# Binding a loop tryptophan and its surroundings on a ferredoxin-type protein

A tryptophan set in a loop is the landmark of this site on a 2Fe-2S ferredoxin-type domain-containing protein from an Acidobacteriota bacterium. The site also offers a methionine, a phenylalanine near the chain's start and several charged side chains. Facing it is a 78-residue minibinder.

Target sequence: MSDFYEPWEKLIRLVILGRAFEVPEKNILLRQLQYISEDIGMGRYCWNGECRYCEVHFEKPGDPTQYPGLACRVRGTDGMRLTKLAPEVRYNLSDALAAAPPEEDAPEPSPRPSTPPAD

Starting binder: QEFKEIKTERDANKLMFAFKELVRKIRKSKDKKEVKEYKKILKKNAKIIRKYIKKHKGSEFAENIKDELKLLLRIAKR

Here is the predicted structure of the unmutated complex.
């Protein structure tokens, strides 16, 4: 079991504002975002749905509906696309978004790494 | 001066936000004595948070705070 994540066996595709990422499966979305950017761990999030600072809008594969959700309550699934981010989330992901490839250029998700992301 | 046992999610969040501020102070400080003092406070608060987590074992919020605490303690060590 990783130090910070619920048990998971593979990385899955998460697309954020058109940029492709790989995140642990079977985890709360806000924790998956933390995997991408440690700045999420330092962000102002309540983890109980009260503050709404983790609000996102998302789409699922094969479903054109735009769902509002709180990243601290929603679990990200393979191919999920985040189309709108609350300011706190956008800020904490800014460097990761700048570094990530566009969705159309992204390779297939990698196998689970042999070690968890470093501090 | 010392935190008492916390019982609600709201109080746990207040302590977690204070915990994050303390981690920021540790990371910014160049005074080794100051950092050592902040780390002592951090460890005391961590014990209080862990007690809350144990008491609410199985709650989704408690599991999320447990993982957040682990991350914050790792950040504070760097």
């Amino acid at each position: 079991m990783s130090d910070f994540y619920e048990p998971w066996e593979k990385l899955i595709r998460l697309v954020i504002l058109g940029r492709a990422f790989e995140v642990p499966e079977k985890n709360i979305l806000l924790r998956q975002l933390q995997y991408i950017s440690e700045d999420i761990g330092m962000g102002r999030y309540c983890w109980n749905g009260e503050c709404r600072y983790c609000e996102v809008h998302f789409e699922k594969p094969g479903d054109p509906t735009q769902y509002p959700g709180l990243a601290c309550r929603v679990r990200g699934t393979d191919g999920m696309r985040l189309t709108k981010l609350a300011p706190e989330v956008r800020y904490n992901l800014s460097d990761a978004l700048a570094a990530a490839p566009p969705e159309e250029d992204a390779p297939e998700p990698s196998p689970r790494p042999s070690t968890p992301p470093a501090d | 001066q010392e935190f008492k046992e916390i019982k609600t999610e709201r109080d746990a969040n207040k302590l977690m936000f204070a915990f994050k501020e303390l981690v920021r102070k540790i990371r910014k400080s160049k005074d080794k004595k100051e950092v050592k003092e902040y780390k002592k406070i951090l460890k005391k608060n961590a014990k209080i948070i862990r007690k809350y987590i144990k008491k609410h074992k199985g709650s989704e919020f408690a599991e999320n705070i447990k993982d957040e605490l682990k991350l914050l303690l790792r950040i504070a060590k760097r």

The binder's first helix runs along target Met42 and the loop bearing that tryptophan, Trp47. Its third helix meets target Trp47, Arg31, Phe4 and Glu38. All structures and binding changes here are computed predictions, not measurements. Each variant makes its swaps in the binder and is compared with the best design so far.

## 1. Asn13→Arg/Leu71→Val

Binder Asn13 hydrogen-bonds to the backbone of target Cys46, while binder Leu71 rests against target Phe4 and Gln34. The pair of swaps is predicted to diminish binding sharply, and the starting design stays. No reliable bound arrangement emerges. Arginine may be too long for the backbone bond, or valine too short to replace leucine.

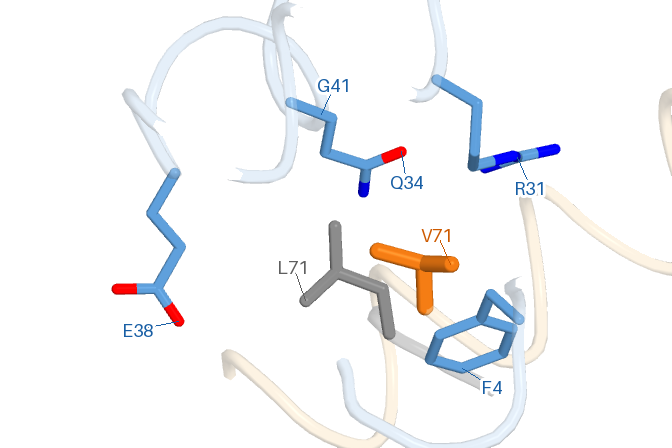
Leu71→Val near target Phe4, Gln34 and Glu38, with the old side chain gray, the new one orange and target residues blue. Only one of the repeated predictions is pictured each time, with dashes for its possible hydrogen bonds; a bond that most other predictions lack is treated as absent in the text.

## 2. Leu71→Thr/Arg78→His

These swaps replace the same leucine beside target Phe4 and Gln34, and an arginine that forms a salt bridge with target Glu38. Predicted affinity is far lower, so both are dropped. The complex is too uncertain to inspect, but lost nonpolar packing and a lost charge pair are both plausible causes.

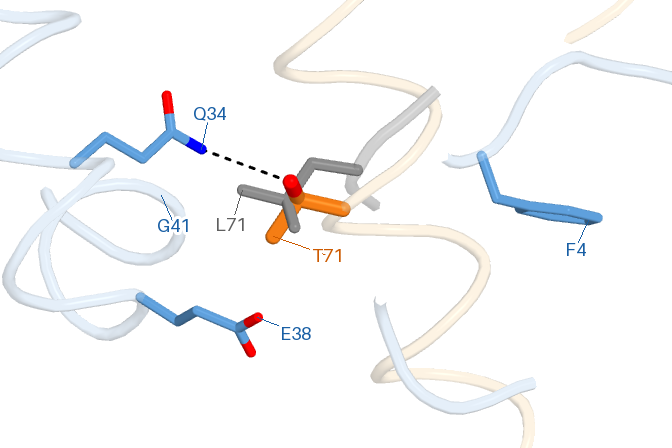
Leu71→Thr beside target Phe4, Gln34, Glu38 and Gly41.

## 3. Phe17→Asn

In the binder's first helix, Phe17 lies against target Arg44 and Tyr45. Asparagine here is expected to hurt and is not kept. Its contacts cannot be assigned with confidence, though a small polar amide probably covers these large side chains less well than a phenyl ring.

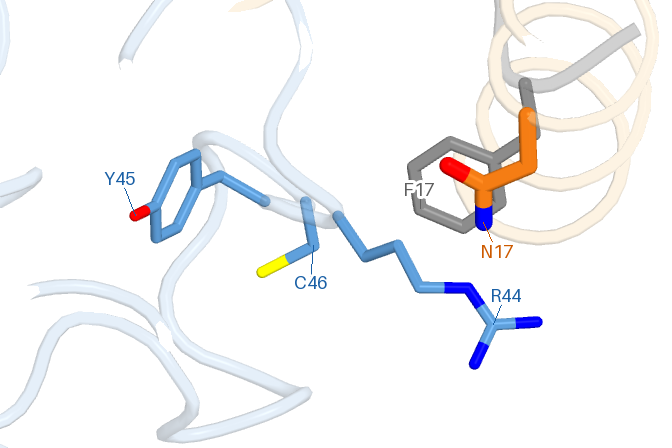
Phe17→Asn with target Arg44, Tyr45 and Cys46.

## 4. Glu9→Tyr/Phe61→His

Binder Glu9 hydrogen-bonds to target Asn48, and binder Phe61 leans on target Trp47 and Asn48. Together the swaps are expected to hurt badly, leaving the starting design in place. The model finds no dependable placement for this variant. Disturbing target Asn48 from both helices may be costly, but neither swap can be singled out.

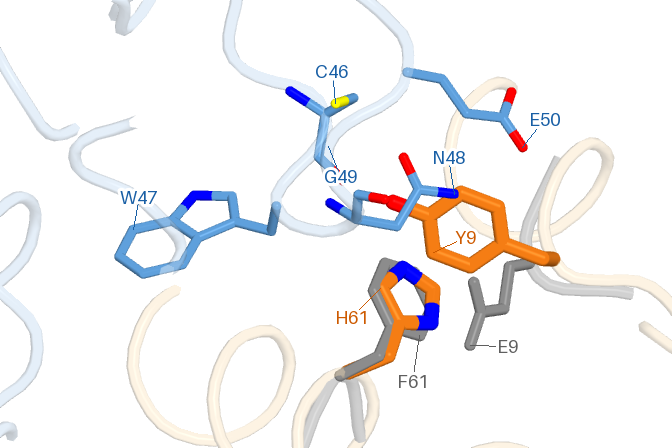
Glu9→Tyr/Phe61→His, overlaid on the earlier design's pose, near target Trp47, Asn48 and Glu50.

## 5. Glu68→Asn

From the binder's third helix, Glu68 touches target Trp47 and hydrogen-bonds to it. This swap is predicted to boost binding greatly, and it is carried forward.

Asn68 keeps those interactions and adds a hydrogen bond to the backbone of target Gly41. Nearby, binder Asp67 gains a salt bridge with target Arg31, and binder Asn64 trades a bond to that arginine for one to the backbone of target Trp47. A short, neutral amide probably suits this spot because it both donates and accepts hydrogen bonds without burying a charge.

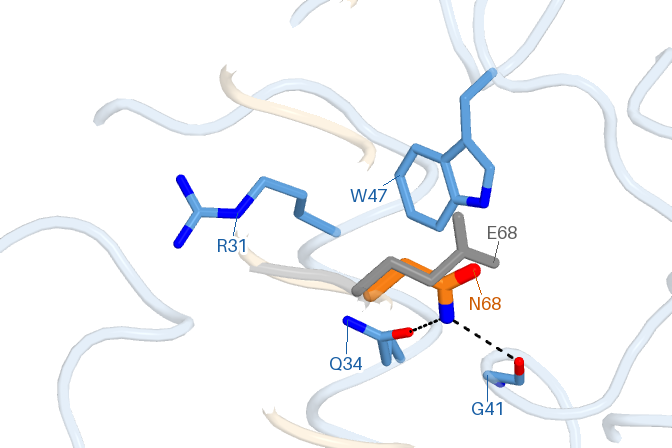
Glu68→Asn among target Arg31, Gln34, Gly41 and Trp47.

## 6. Glu21→Asp/Asp67→Leu

Binder Glu21 has no lasting contact with the target, whereas binder Asp67 touches target Phe4 and pairs with target Arg31. With both swaps, predicted affinity is much higher, making this the best design so far.

Leu67 settles against target Phe4, Tyr5, Glu6 and Arg31, while binder Asp21 only grazes target Arg44. Target Arg31 loses the salt bridge but gains hydrogen bonds to binder Asn68 and the backbone of binder Asn64. Asn68, in turn, releases its bond to target Gly41. Leucine's broader nonpolar packing is the likelier source of the gain, although the swaps are not tested apart.

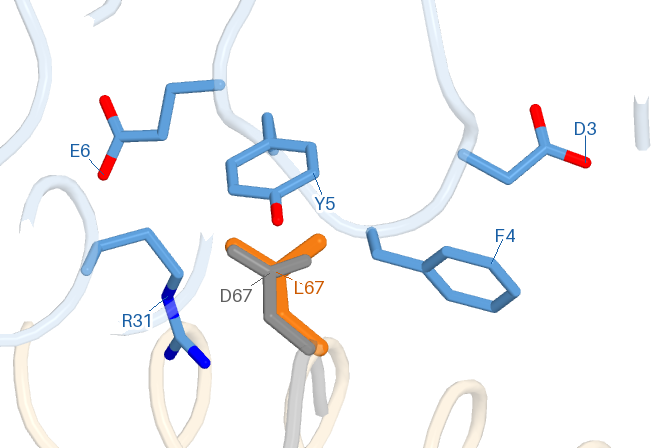
Asp67→Leu with target Phe4, Tyr5, Glu6 and Arg31.

## 7. Phe61→Tyr

Binder Phe61 now rests on target Asn48. Adding a hydroxyl leaves predicted affinity about level, and phenylalanine stays. Tyrosine meets the same residue, suggesting that the hydroxyl has little to contribute.

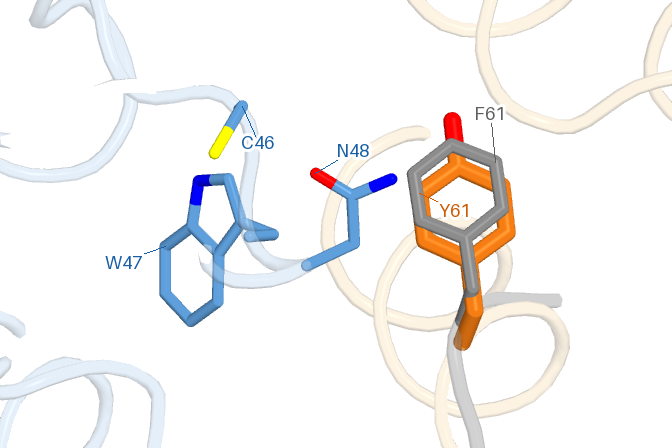
Phe61→Tyr beside target Cys46, Trp47 and Asn48.

## 8. Phe61→Pro/Asn68→His

Binder Phe61 touches target Asn48, while binder Asn68 bonds to target Arg31 and sits against target Trp47. The combination is predicted to diminish binding severely and is set aside.

Pro61 makes no consistent target contact. His68 touches target Gly41 and bonds to target Trp47, but lacks the bond to Arg31. Proline may disturb the third helix, and histidine may be a poor substitute for the amide.

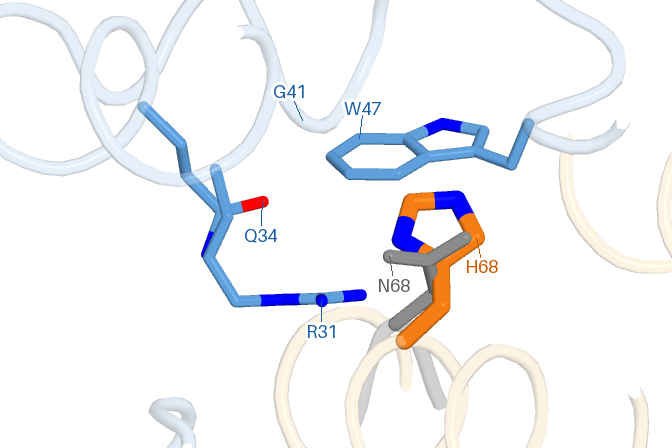
Asn68→His among target Arg31, Gln34, Gly41 and Trp47.

## 9. Asn68→Trp

Here the asparagine between target Arg31 and Trp47 is changed alone. Predicted affinity is lower, so Asn68 remains. The new ring lies against target Trp47 and bonds to the backbone of target Gly41, but binder positions 64 and 68 each lose a hydrogen bond to target Arg31. The added bulk seems to upset that polar network.

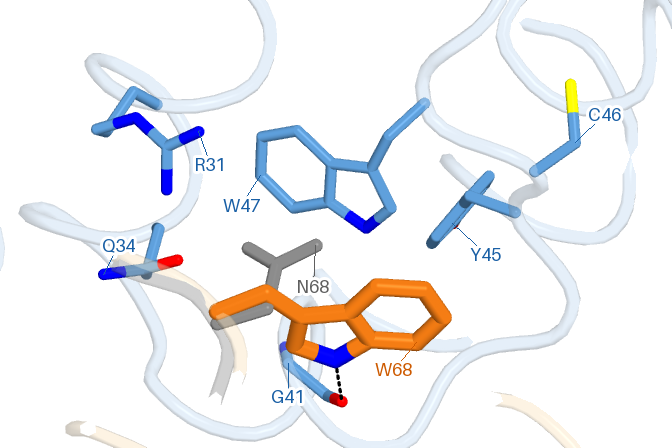
Asn68→Trp with target Arg31, Gly41, Tyr45 and Trp47.

## 10. Leu67→Ile/Asn68→Gln

Binder Leu67 spans target Phe4, Tyr5, Glu6 and Arg31, and its neighbour Asn68 engages target Arg31 and Trp47. These swaps are expected to hurt, and neither is adopted.

Ile67 no longer reaches target Tyr5 or Glu6. Gln68 preserves the amide's contacts and adds a bond to target Gln34, but binder Asn64 loses its backbone bond to target Arg31. Since both swaps conserve chemical character, branching or length is probably responsible.

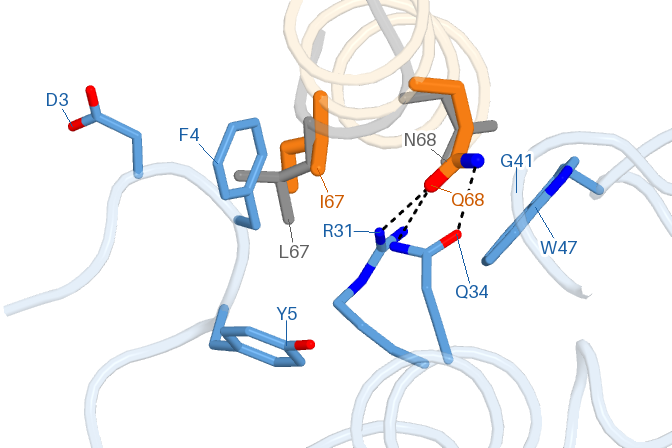
Leu67→Ile/Asn68→Gln near target Phe4, Tyr5, Arg31, Gln34 and Trp47.

## 11. Leu72→Tyr

Binder Leu72 just brushes target Gly41 and Met42. Tyrosine is predicted to make little difference to binding and is not retained. It lies against both residues and hydrogen-bonds to the glycine's backbone, while binder Asn64 loses a bond to target Arg31. Gain and loss may cancel.

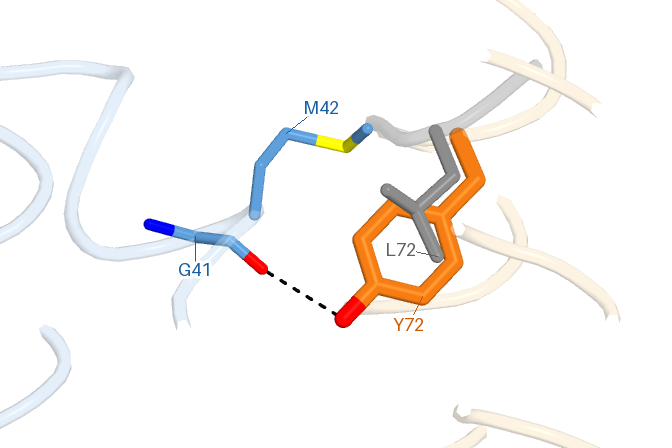
Leu72→Tyr beside target Gly41 and Met42.

## 12. Arg74→Lys

Late in the binder's third helix, Arg74 lies against target Phe4. Predicted affinity holds steady with lysine, so arginine stays. Lysine makes the same contact, presumably because either long side chain can rest on the ring.

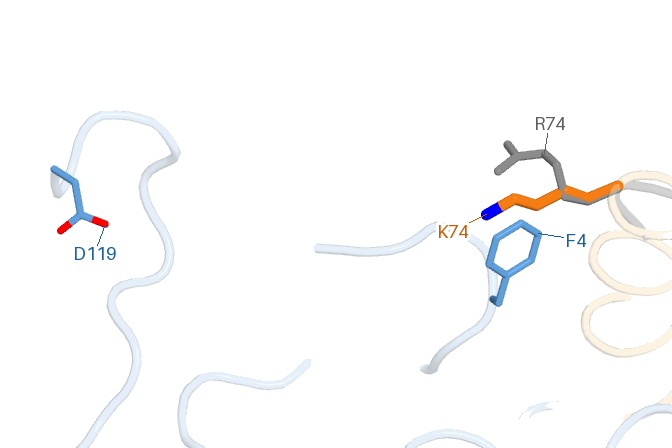
Arg74→Lys with target Phe4 and Asp119.

## 13. Leu67→Tyr/Asn68→Asp

Binder Leu67 covers the patch around target Phe4, and binder Asn68 links target Arg31 and Trp47. This pair is expected to hurt greatly and is discarded.

Tyr67 keeps leucine's partners, while Asp68 bonds to target Gln34 and Trp47 instead of Arg31. Binder Leu71 loses touch with target Phe4 and Glu38. Restoring an acid at position 68 may be unfavorable, as variant 5 suggests, and the larger ring may also displace the helix.

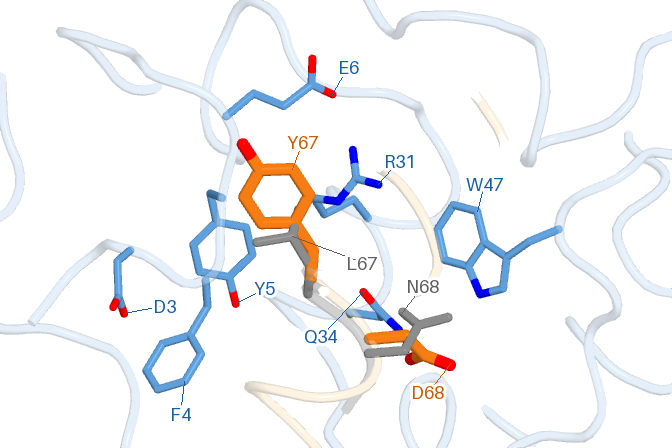
Leu67→Tyr/Asn68→Asp near target Phe4, Arg31, Gln34 and Trp47.

## 14. Phe17→Met/Ile75→Phe

Binder Phe17 covers target Arg44 and Tyr45, and binder Ile75 meets target Glu38 and Met42. Binding is predicted to be much the same, and the swaps are not carried forward. Both new residues keep those partners, though binder Arg78 loses its salt bridge with target Glu38. Taken with variant 3, this suggests that position 17 needs nonpolar bulk more than a ring.

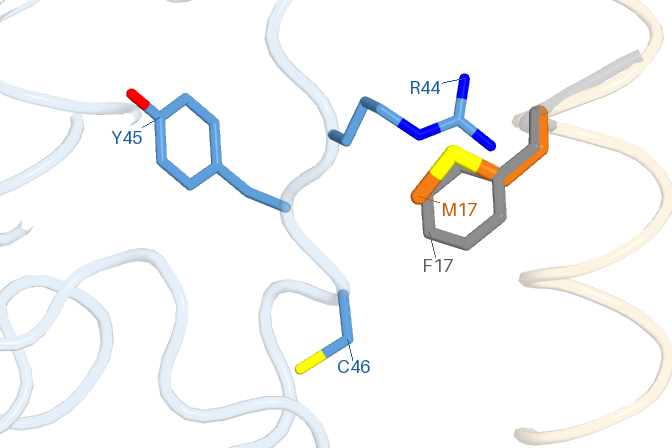
Phe17→Met with target Arg44, Tyr45 and Cys46.

## 15. Leu67→Phe

The leucine against target Phe4, Tyr5, Glu6 and Arg31 is now swapped alone. Phenylalanine is predicted to diminish binding, so leucine stays. The ring keeps all these partners and also reaches target Asp3, so the contacts do not explain the loss. A rigid ring may simply fit less comfortably.

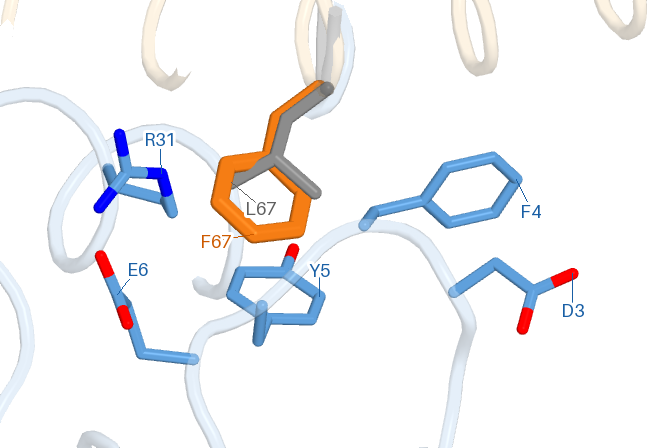
Leu67→Phe among target Asp3, Phe4, Tyr5, Glu6 and Arg31.

## 16. Glu9→Arg/Lys70→Arg

Binder Glu9 bonds to target Asn48 near the like charge of target Glu50, and binder Lys70 rests on target Phe4. Predicted affinity is essentially unchanged, and neither swap is kept.

Arg9 forms a salt bridge with target Glu50, and Arg70 adds a bond to the backbone of target Asp3. Binder Asn13, however, loses its hold on target Cys46, which may offset these gains.

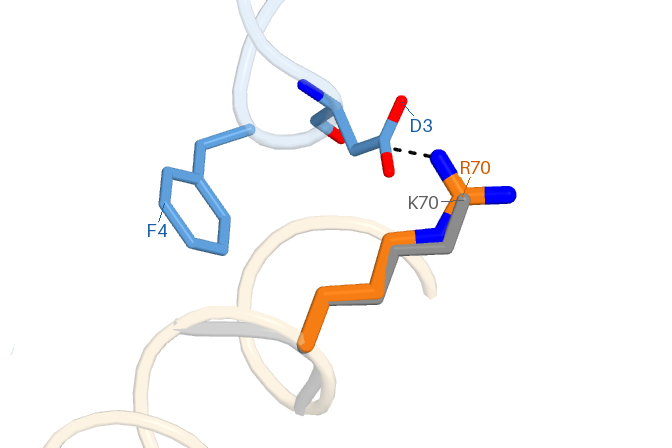
Lys70→Arg beside target Asp3 and Phe4.

## 17. Phe61→Leu

This swap replaces the binder ring lying on target Asn48 with an aliphatic side chain. It is expected neither to help nor to hurt, and phenylalanine remains. Leu61 touches target Trp47 and Asn48, so an aromatic ring appears dispensable here.

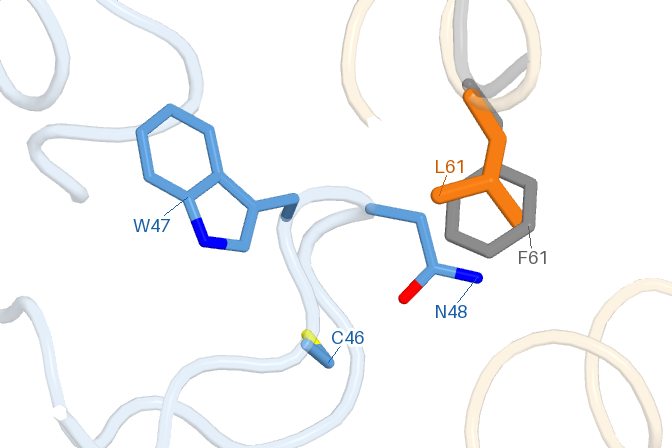
Phe61→Leu with target Cys46, Trp47 and Asn48.

## The resulting design and what the target favors

The best design overall is variant 6, which carries Glu21→Asp/Asp67→Leu/Glu68→Asn. Its predicted affinity is far higher than that of the starting binder, and its interface is modelled with confidence.

Final binder: QEFKEIKTERDANKLMFAFKDLVRKIRKSKDKKEVKEYKKILKKNAKIIRKYIKKHKGSEFAENIKLNLKLLLRIAKR

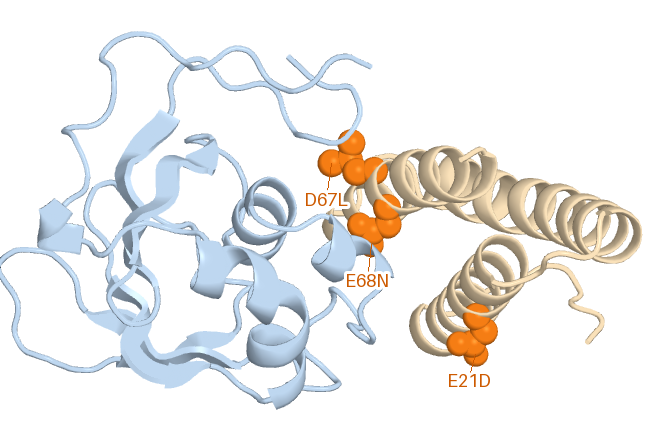
The whole final complex, with the target pale blue, the binder pale orange and the side chains changed by Glu21→Asp/Asp67→Leu/Glu68→Asn as orange spheres.

The predictions favor a third helix that places nonpolar packing beside compact, neutral hydrogen-bonding groups. Leucine at binder position 67 covers the patch around target Phe4, and asparagines at binder positions 64 and 68 engage target Arg31 and Trp47. On the first helix, position 17 appears to need a sizeable nonpolar side chain over target Arg44 and Tyr45. Binder Asn13 and Leu71 seem worth preserving, although that evidence comes from paired swaps.

Binder position 61 accepts phenylalanine, tyrosine or leucine, and positions 72 and 74 also allow some latitude. The predictions disfavor an acid or a bulky ring at 68, an aromatic ring at 67 and a small polar residue at 17. Less certainly, they argue against proline at 61 and shorter side chains at 71. They appear to reward a close fit around target Phe4, Arg31 and Trp47 more than added contacts elsewhere.